Interviewer: The target is a MORN repeat protein from Flavobacteriaceae, possibly just one domain of it: MKNILILLTVLLATSFAYAQQENKVGLNEETELIEATYFHDNGIVSQVGTFNLDGKLHGEWTSFNEEGKKISEGAYLNGRKVGKWTFWVGDQMKEVRYSNNEIASVDGVKKEGLAKN

The starting design is a 93-residue minibinder: EEEEEEEESPPEQAAPLRSEAQQRKELPFLRLLLAQARSEGDPDAKEEVEELAALKRAIEAFDRRTKKAQPSVRPLRPKIRARRERRERRERR

Backbone model:
């Protein structure tokens, strides 16, 4: 019976690895964007988003934890984070605004008046 | 040197994977907020420091994942180039 138990353990491990999802990347000719979906090792979606035809991050991007809960979202323009980004950290939602791929504010707290840089 | 590299349990043992200069360019304002919160010293400031530090780690993890994603578009480059060339020809006419 011990050989059967060892065999079952190997089969279970193999089946678990086989269930993993492969990343999906494809050109959407109607939108002219490259759509991408990425997965955690457990098969749950980890990131979804798009690239422009130059291969730069572009459009809305969303990420998820291993339980399938959204943990970040926001938009890129030609490889640069722009506008409002939301990060869920623990039970808190953090709103981060970007300008030129740099953080301009966190939860409404702006760089204005803190420093010139 | 090769001990336990394949069995990652504690997150504290993860080595730095990116240059500190790259991280500093991406998050200068967040570091300023962290420094300001650390200087206040009240009990609410401690919790705010922990939240900002966790936010910083979440942003860095997100950027790490998106950086890894970019090479996955390589098989599409011939189709992308052909599509771009067709569009450019239409716009010139």
């Amino acid at each position: 019976m011990k050989n059967i138990l060892i065999l079952l353990t190997v089969l279970l491990a193999t089946s678990f690895a086989y269930a993993q999802q492969e990343n999906k990347v494809g050109l959407n000719e109607e939108t002219e964007l490259i759509e991408a979906t990425y997965f955690h090792d457990n098969g749950i979606v980890s990131q979804v988003g798009t690239f422009n035809l130059d291969g730069k991050l572009h459009g809305e991007w969303t990420s998820f934890n291993e339980e399938g809960k959204k943990i970040s979202e926001g938009a890129y323009l030609n490889g640069r984070k722009v506008g409002k980004w939301t990060f869920w950290v623990g039970d808190q939602m953090k709103e981060v605004r970007y300008s030129n791929n740099e953080i301009a504010s966190v939860d409404g707290v702006k760089k204005e008046g803190l420093a010139k840089n | 040197e090769e001990e336990e590299e394949e069995e990652e349990s504690p997150p504290e043992q993860a080595a730095p994977l990116r240059s500190e200069a790259q991280q500093r360019k991406e998050l200068p304002f967040l570091r300023l907020l962290l420094a300001q919160a650390r200087s206040e010293g009240d009990p609410d400031a401690k919790e705010e420091v922990e939240e900002l530090a966790a936010l910083k780690r979440a942003i860095e993890a997100f950027d790490r994942r998106t950086k890894k994603a970019q090479p996955s578009v390589r098989p599409l480059r011939p189709k992308i180039r052909a599509r771009r060339e067709r569009r450019e020809r239409r716009e010139r006419r």

How does it sit?

Designer: Every structure and outcome here is a computed prediction, with nothing measured in a lab. Two binder helices lie against the target's strands and loops. On the first, Phe29, Leu30 and Leu33 meet the target's stretch from Ile103 to Leu114. The long second helix runs from Glu51, beside target Lys94, across an aromatic surface including Phe87, Trp85 and Tyr38, to arginines that pair with target Glu32 and Asp54.

Interviewer: The binder's Ile80 rests against target Ile34 and Leu53. Ile80Ala: keep or toss, going by predicted binding?

Designer: Toss; predicted binding worsens, and the variant has no reliable placement. Alanine is probably too short to cover those two hydrophobic side chains.

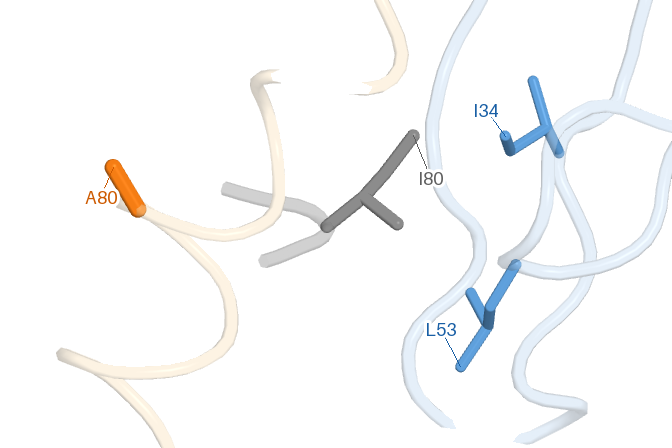
Ile80Ala overlaid on the earlier pose near target Ile34 and Leu53, with the old side chain gray, the new orange and target residues blue. These views use one predicted model apiece and draw its polar contacts as dashes; a bond that most other predictions lack is treated as absent in the text.

Interviewer: Binder Leu33 touches target Val106, Gln36 grazes Leu114, and Ile59 lies on Phe87. What happens to predicted binding with Leu33Tyr/Gln36Glu/Ile59Asp?

Designer: It probably deteriorates sharply, and no dependable pose emerges. Burying aspartate against an aromatic ring is a plausible cost, since the charge would lose its water, but any of the three substitutions could contribute.

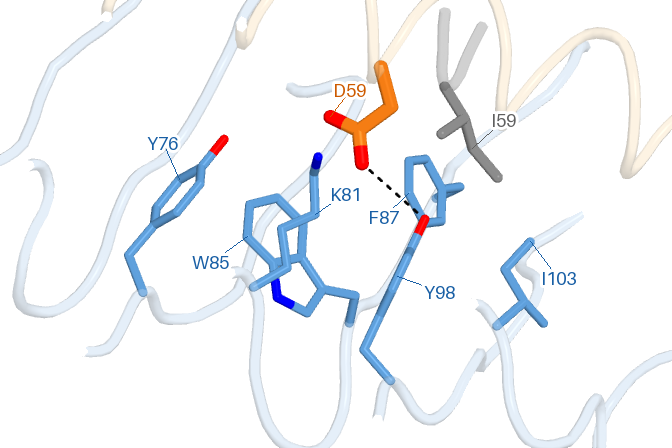
Ile59Asp with target Lys81, Trp85, Phe87 and Ile103.

Interviewer: Is predicted binding worse or better with Ile59Trp alone, at that same contact with target Phe87?

Designer: Much worse, with the binder's position left uncertain. Tryptophan is hydrophobic but far bulkier than isoleucine, so I infer that space here is limited.

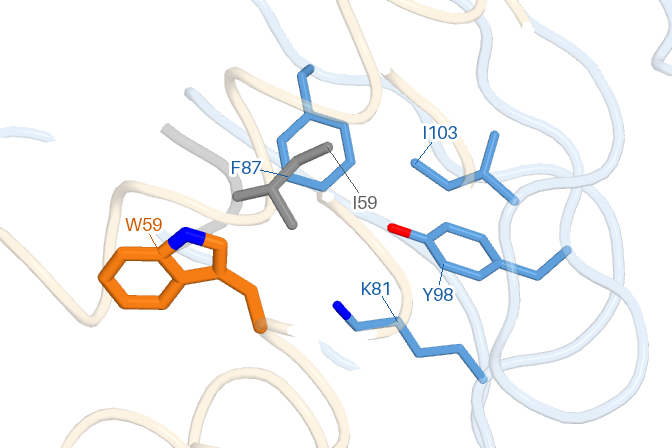
Ile59Trp overlaid on the earlier pose near target Lys81, Phe87, Tyr98 and Ile103.

Interviewer: Leu76, on the binder's second helix, covers target Val25 and Gly26. How does Leu76Val compare with the best design so far?

Designer: It is predicted to underperform by a wide margin, without a clear pose. Glycine leaves the target's backbone exposed, and leucine may reach that surface where the shorter valine cannot. Valine also favors helices less.

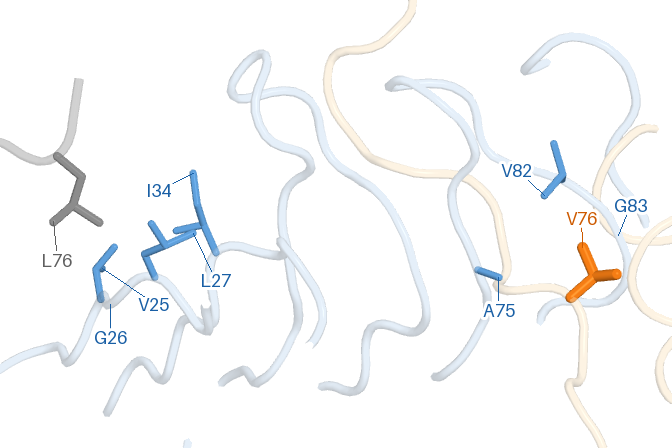
Leu76Val overlaid on the earlier pose near target Val25, Gly26, Leu27 and Ile34.

Interviewer: Binder Phe29 nestles among target Ile103, Lys111, Leu114 and their neighbors. Leu55 meets target Phe87, Lys94 and Val96, and Arg87 pairs with target Glu32. Phe29His/Leu55Val/Arg87Asn: keep or toss?

Designer: Toss; computed binding falls steeply and the placement becomes unreliable. A more polar ring, a shorter hydrophobic side chain and a lost charge could each weaken a different part of the interface. Their effects can't be separated.

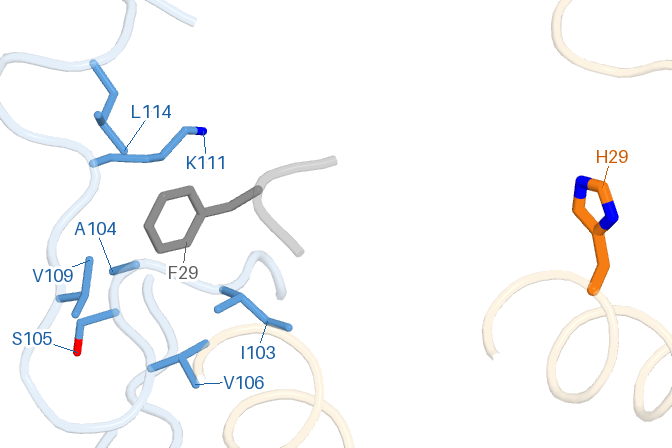
Phe29His overlaid on the earlier pose near target Ile103, Val106, Lys111 and Leu114.

Interviewer: The binder's Gln22 and Arg74 have no lasting target contact, while Ile59 sits on target Phe87. What is expected with Gln22Leu/Ile59Val/Arg74Leu?

Designer: Binding probably improves, and this becomes the best design so far. Val59 still touches target Phe87, and neither leucine finds a steady partner, so the contacts don't explain the gain. Valine may fit a tight space, or the leucines may stabilize their helices. All three carry forward.

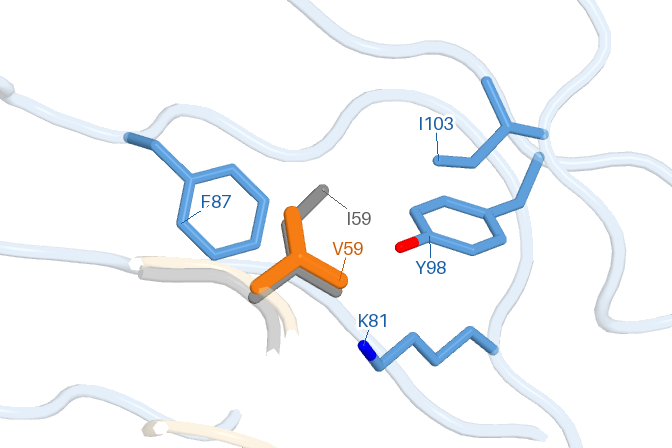
Ile59Val with target Lys81, Phe87, Tyr98 and Ile103.

Interviewer: Binder Glu51 forms a salt bridge with target Lys94, and both hydrogen-bonds to and leans on Gln92. Is predicted binding worse or better with Glu51Tyr?

Designer: Far worse, and no trustworthy pose remains. Tyrosine can hydrogen-bond, but it brings a large ring and no negative charge. Losing the pairing with the lysine is a likely cause.

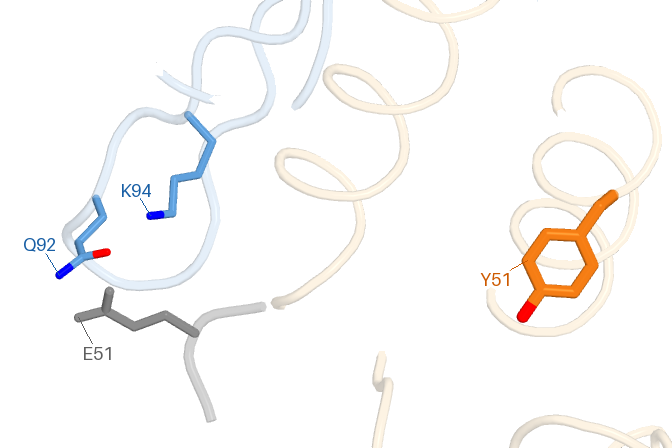
Glu51Tyr overlaid on the earlier pose beside target Gln92 and Lys94.

Interviewer: Binder Val59 contacts target Phe87, and Thr66 contacts target Leu57. How does Val59Met/Thr66Tyr measure up?

Designer: It probably falls far below the best design so far, with no settled placement. Both substitutions add bulk along the middle of the second helix, which could hold it off the target. Either or both may be responsible.

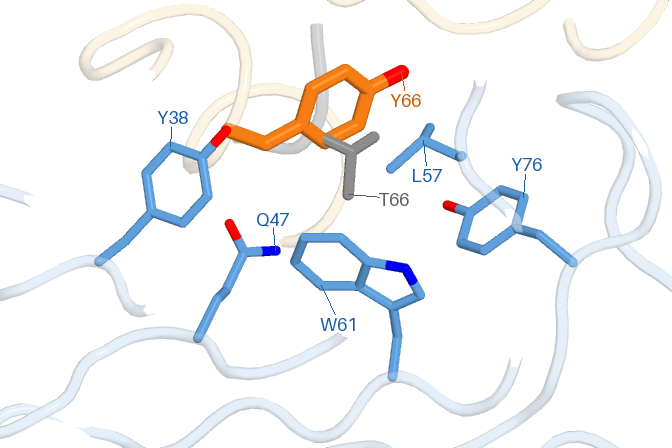
Thr66Tyr with target Tyr38, Leu57, Trp61 and Tyr76.

Interviewer: Binder Ala54 just brushes target Val89, one turn from Glu51 and its partners, target Gln92 and Lys94. Glu51Val/Ala54Leu: keep or toss?

Designer: Toss; predicted binding drops a long way, and the pose is unresolved. Valine can make neither the salt bridge nor the side-chain hydrogen bond, which fits the tyrosine result. Leucine might also crowd target Val89.

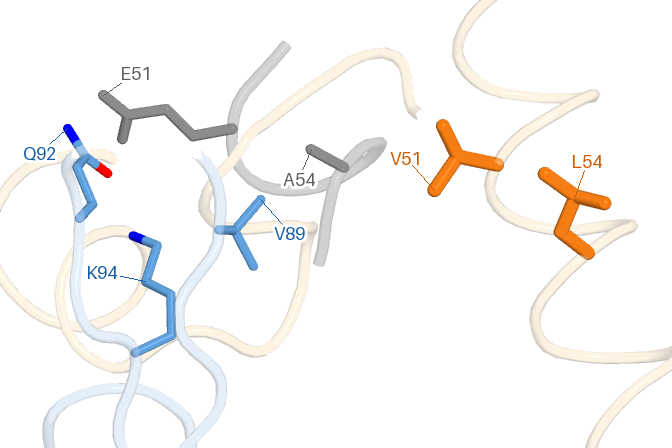
Glu51Val/Ala54Leu overlaid on the earlier pose near target Val89, Gln92 and Lys94.

Interviewer: Binder Ala58 lightly touches target Phe87 and Val89, Glu51 pairs with Lys94, and Ile80 covers Ile34 and Leu53. What does Glu51Phe/Ala58Val/Ile80Thr do to predicted binding?

Designer: It probably deteriorates greatly, leaving no credible pose. The variant removes the glutamate's charge and shrinks the binder's residue 80, both changes that fared poorly in single substitutions. That leaves Ala58Val's own effect unknown.

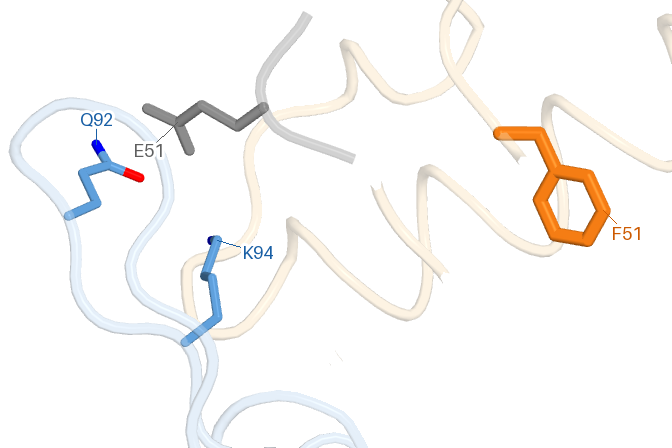
Glu51Phe overlaid on the earlier pose beside target Gln92 and Lys94.

Interviewer: In the best design so far, binder Gln36 rests on target Leu114, and Leu55 reaches target Phe87, Lys94, Val96 and Val106. Worse or better with Gln36Leu/Leu55Ala?

Designer: Much worse in the prediction, with no firm placement. Alanine would probably leave a gap in the hydrophobic cluster that leucine fills, though Gln36Leu may share the blame.

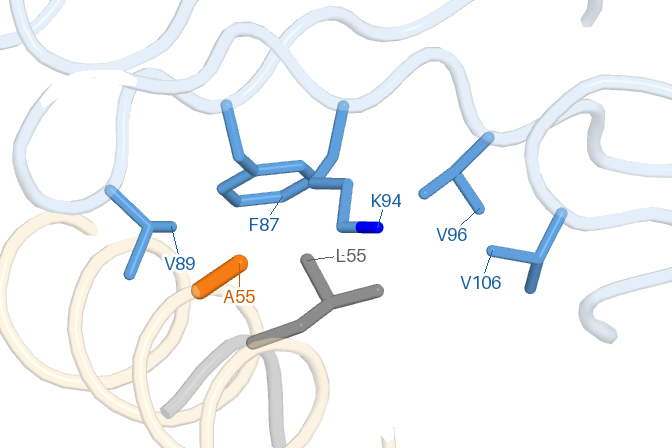
Leu55Ala overlaid on the earlier pose near target Phe87, Lys94, Val96 and Val106.

Interviewer: Binder Phe29 spans the target's Ile103-to-Leu114 patch, Gln36 meets Leu114, and Ala58 skims Phe87 and Val89. How does Phe29Leu/Gln36Asn/Ala58Asp compare?

Designer: It is expected to trail the best design so far badly, and its pose is uncertain. Leucine offers less surface than phenylalanine, asparagine shortens the reach to Leu114, and aspartate puts charge beside hydrophobic residues. Any of these could matter.

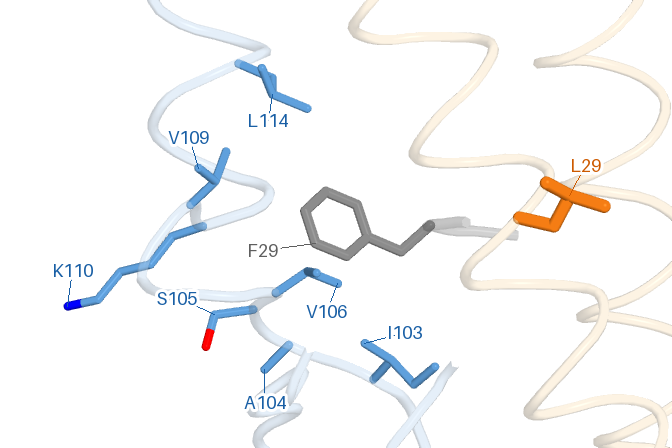
Phe29Leu overlaid on the earlier pose near target Ile103, Val106, Val109 and Leu114.

Interviewer: Alongside Phe29 on that patch, binder Leu33 touches target Val106 and Leu114. On the second helix, Arg65 lies against target Gln47. Phe29Tyr/Leu33Val/Arg65Asp: keep or toss?

Designer: Toss; modelled binding is far poorer, with no convincing pose. The added hydroxyl may be awkward to bury, valine may fall short of its partners, and aspartate both shortens the side chain and reverses its charge. None is tested alone.

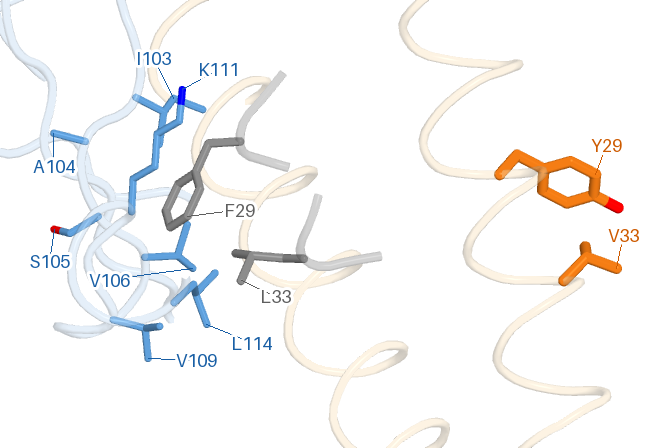
Phe29Tyr/Leu33Val overlaid on the earlier pose near target Ile103, Val106, Lys111 and Leu114.

Interviewer: Binder Asp63 makes a salt bridge with target Lys81, and Phe29 has its broad contact around target Ile103. What is predicted for Phe29Gln/Asp63Asn?

Designer: Binding probably deteriorates severely, and the binder has no well-defined position. Glutamine gives up the hydrophobic ring and asparagine gives up the charge, so both helices may lose a hold at once.

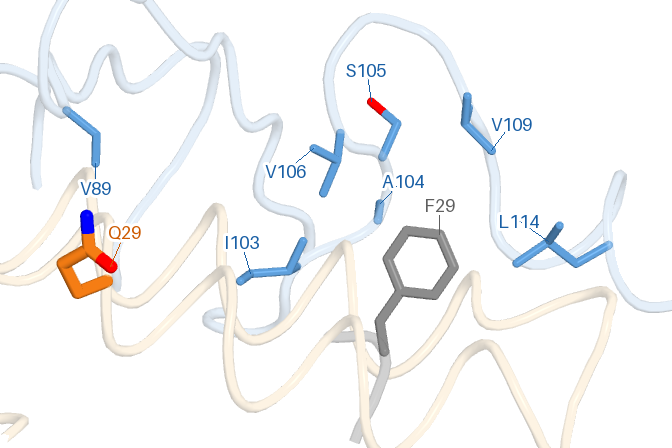
Phe29Gln overlaid on the earlier pose near target Ile103, Val106, Val109 and Leu114.

Interviewer: Binder Phe62 sits among target Ser63, Ser72, Tyr76, Lys81, Trp85 and Phe87, while Arg77 has no consistent partner. Is predicted binding worse or better with Phe62His/Arg77Met?

Designer: Better, making this the best design so far. His62 stays against target Trp85 and Phe87 and adds hydrogen bonds to target Ser72 and Tyr76. Met77 settles against target Asp54. Nearby, binder Arg65 gains a backbone hydrogen bond with target Gln47, and binder Gln70 trades contact with Leu57 for a hydrogen bond to Gly55's backbone. Histidine plausibly suits a site mixing rings and hydroxyls, though the credit can't be divided. Both substitutions stay.

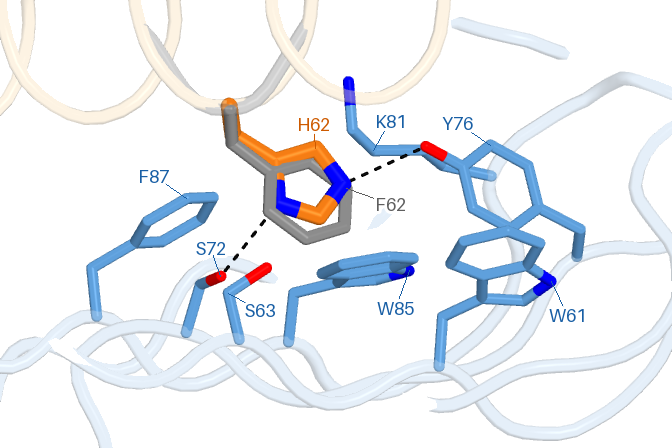
Phe62His with target Ser72, Tyr76, Trp85 and Phe87.

Interviewer: Binder His62 now bonds to target Ser72 and Tyr76, and Arg65 to target Gln47 and Ser72. How does His62Asn/Arg65Asn compare?

Designer: It probably matches the best design so far, which stays unchanged. Asn62 hydrogen-bonds to target Ser72 and Lys81 and still touches Phe87, while Asn65 only grazes Gln47. Binder Thr66 picks up a hydrogen bond to target Tyr76, though Arg84 loses one to Leu53's backbone. Gains and losses seem to balance, suggesting this polar network can rearrange.

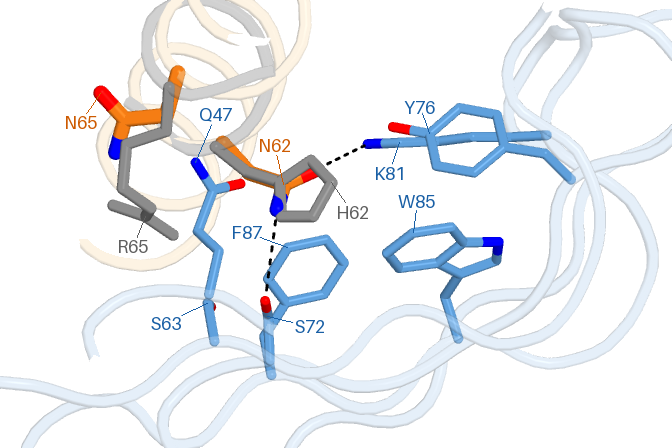
His62Asn/Arg65Asn with target Gln47, Ser72, Tyr76, Lys81 and Phe87.

Interviewer: Binder Val73 contacts target Ile34 and Phe51, and Phe29 still covers the Ile103-to-Leu114 patch. Phe29Gln/Val73Ala: keep or toss?

Designer: Toss; predicted binding worsens and the pose shifts. Gln29 holds no steady contact, and Ala73 keeps target Phe51 but loses Ile34. Binder Leu33 also slips off target Leu114. A few contacts appear along the second helix, but they apparently can't make up for the lost hydrophobic packing.

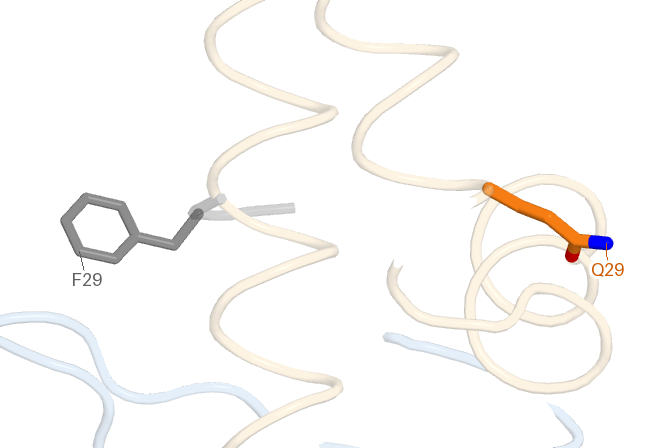
Phe29Gln with the old binder laid onto the new pose and no target residue close enough to draw.

Interviewer: Arg18, on the binder's first helix, lies close to target Lys56. What happens to predicted binding with Arg18Glu?

Designer: It probably improves, and the substitution is kept. Glu18 forms a salt bridge with target Arg80, and binder Leu22 now touches target Asn101. The likely reason is that reversing the charge replaces repulsion with attraction at a positive part of the target.

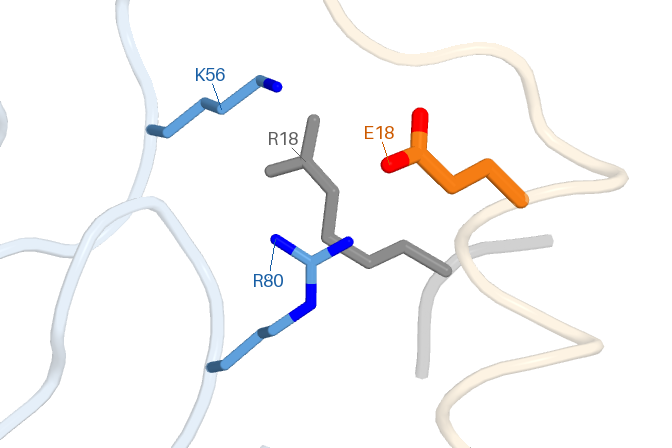
Arg18Glu with target Lys56 and Arg80, the old binder laid onto the new pose.

Interviewer: Which design comes out best overall?

Designer: The one carrying Arg18Glu/Gln22Leu/Ile59Val/Phe62His/Arg74Leu/Arg77Met. It is predicted to bind far better than the starting design, with a confidently modelled interface.

Its sequence is: EEEEEEEESPPEQAAPLESEALQRKELPFLRLLLAQARSEGDPDAKEEVEELAALKRAVEAHDRRTKKAQPSVLPLMPKIRARRERRERRERR

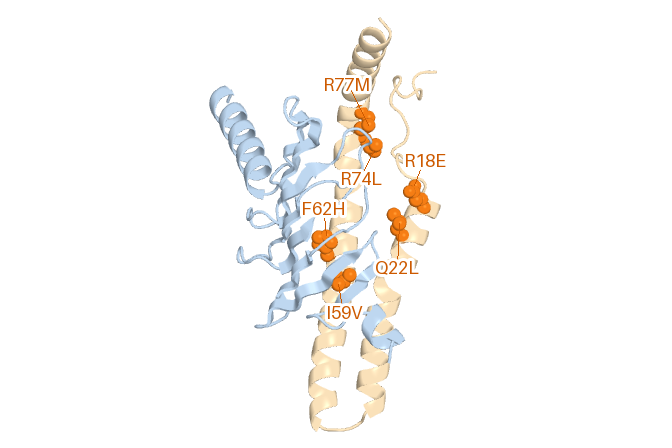
The whole final complex, with the target pale blue, the binder pale orange and side chains that differ from the start as orange spheres.

Interviewer: So what does this target want from a binder?

Designer: The predictions favor hydrophobic contacts spread along both helices, supported by matched charges. Single substitutions give the clearest evidence: glutamate at binder position 18 near target Lys56 and Arg80, glutamate at 51 for Lys94 and Gln92, leucine at 76 over Val25 and Gly26, and isoleucine at 80 against Ile34 and Leu53. Binder position 59 appears to need a compact hydrophobic side chain, valine or isoleucine, against target Phe87.

Combined substitutions point, less firmly, to phenylalanine at binder position 29 for the Ile103-to-Leu114 patch, leucines at 33 and 55, and a hydrogen-bonding residue such as histidine at 62, facing target Ser72 and Tyr76.

The predictions argue against shortening the hydrophobic anchors, adding bulk or charge beside target Phe87, breaking the salt bridge to Lys94, and placing a positive side chain near Lys56 and Arg80.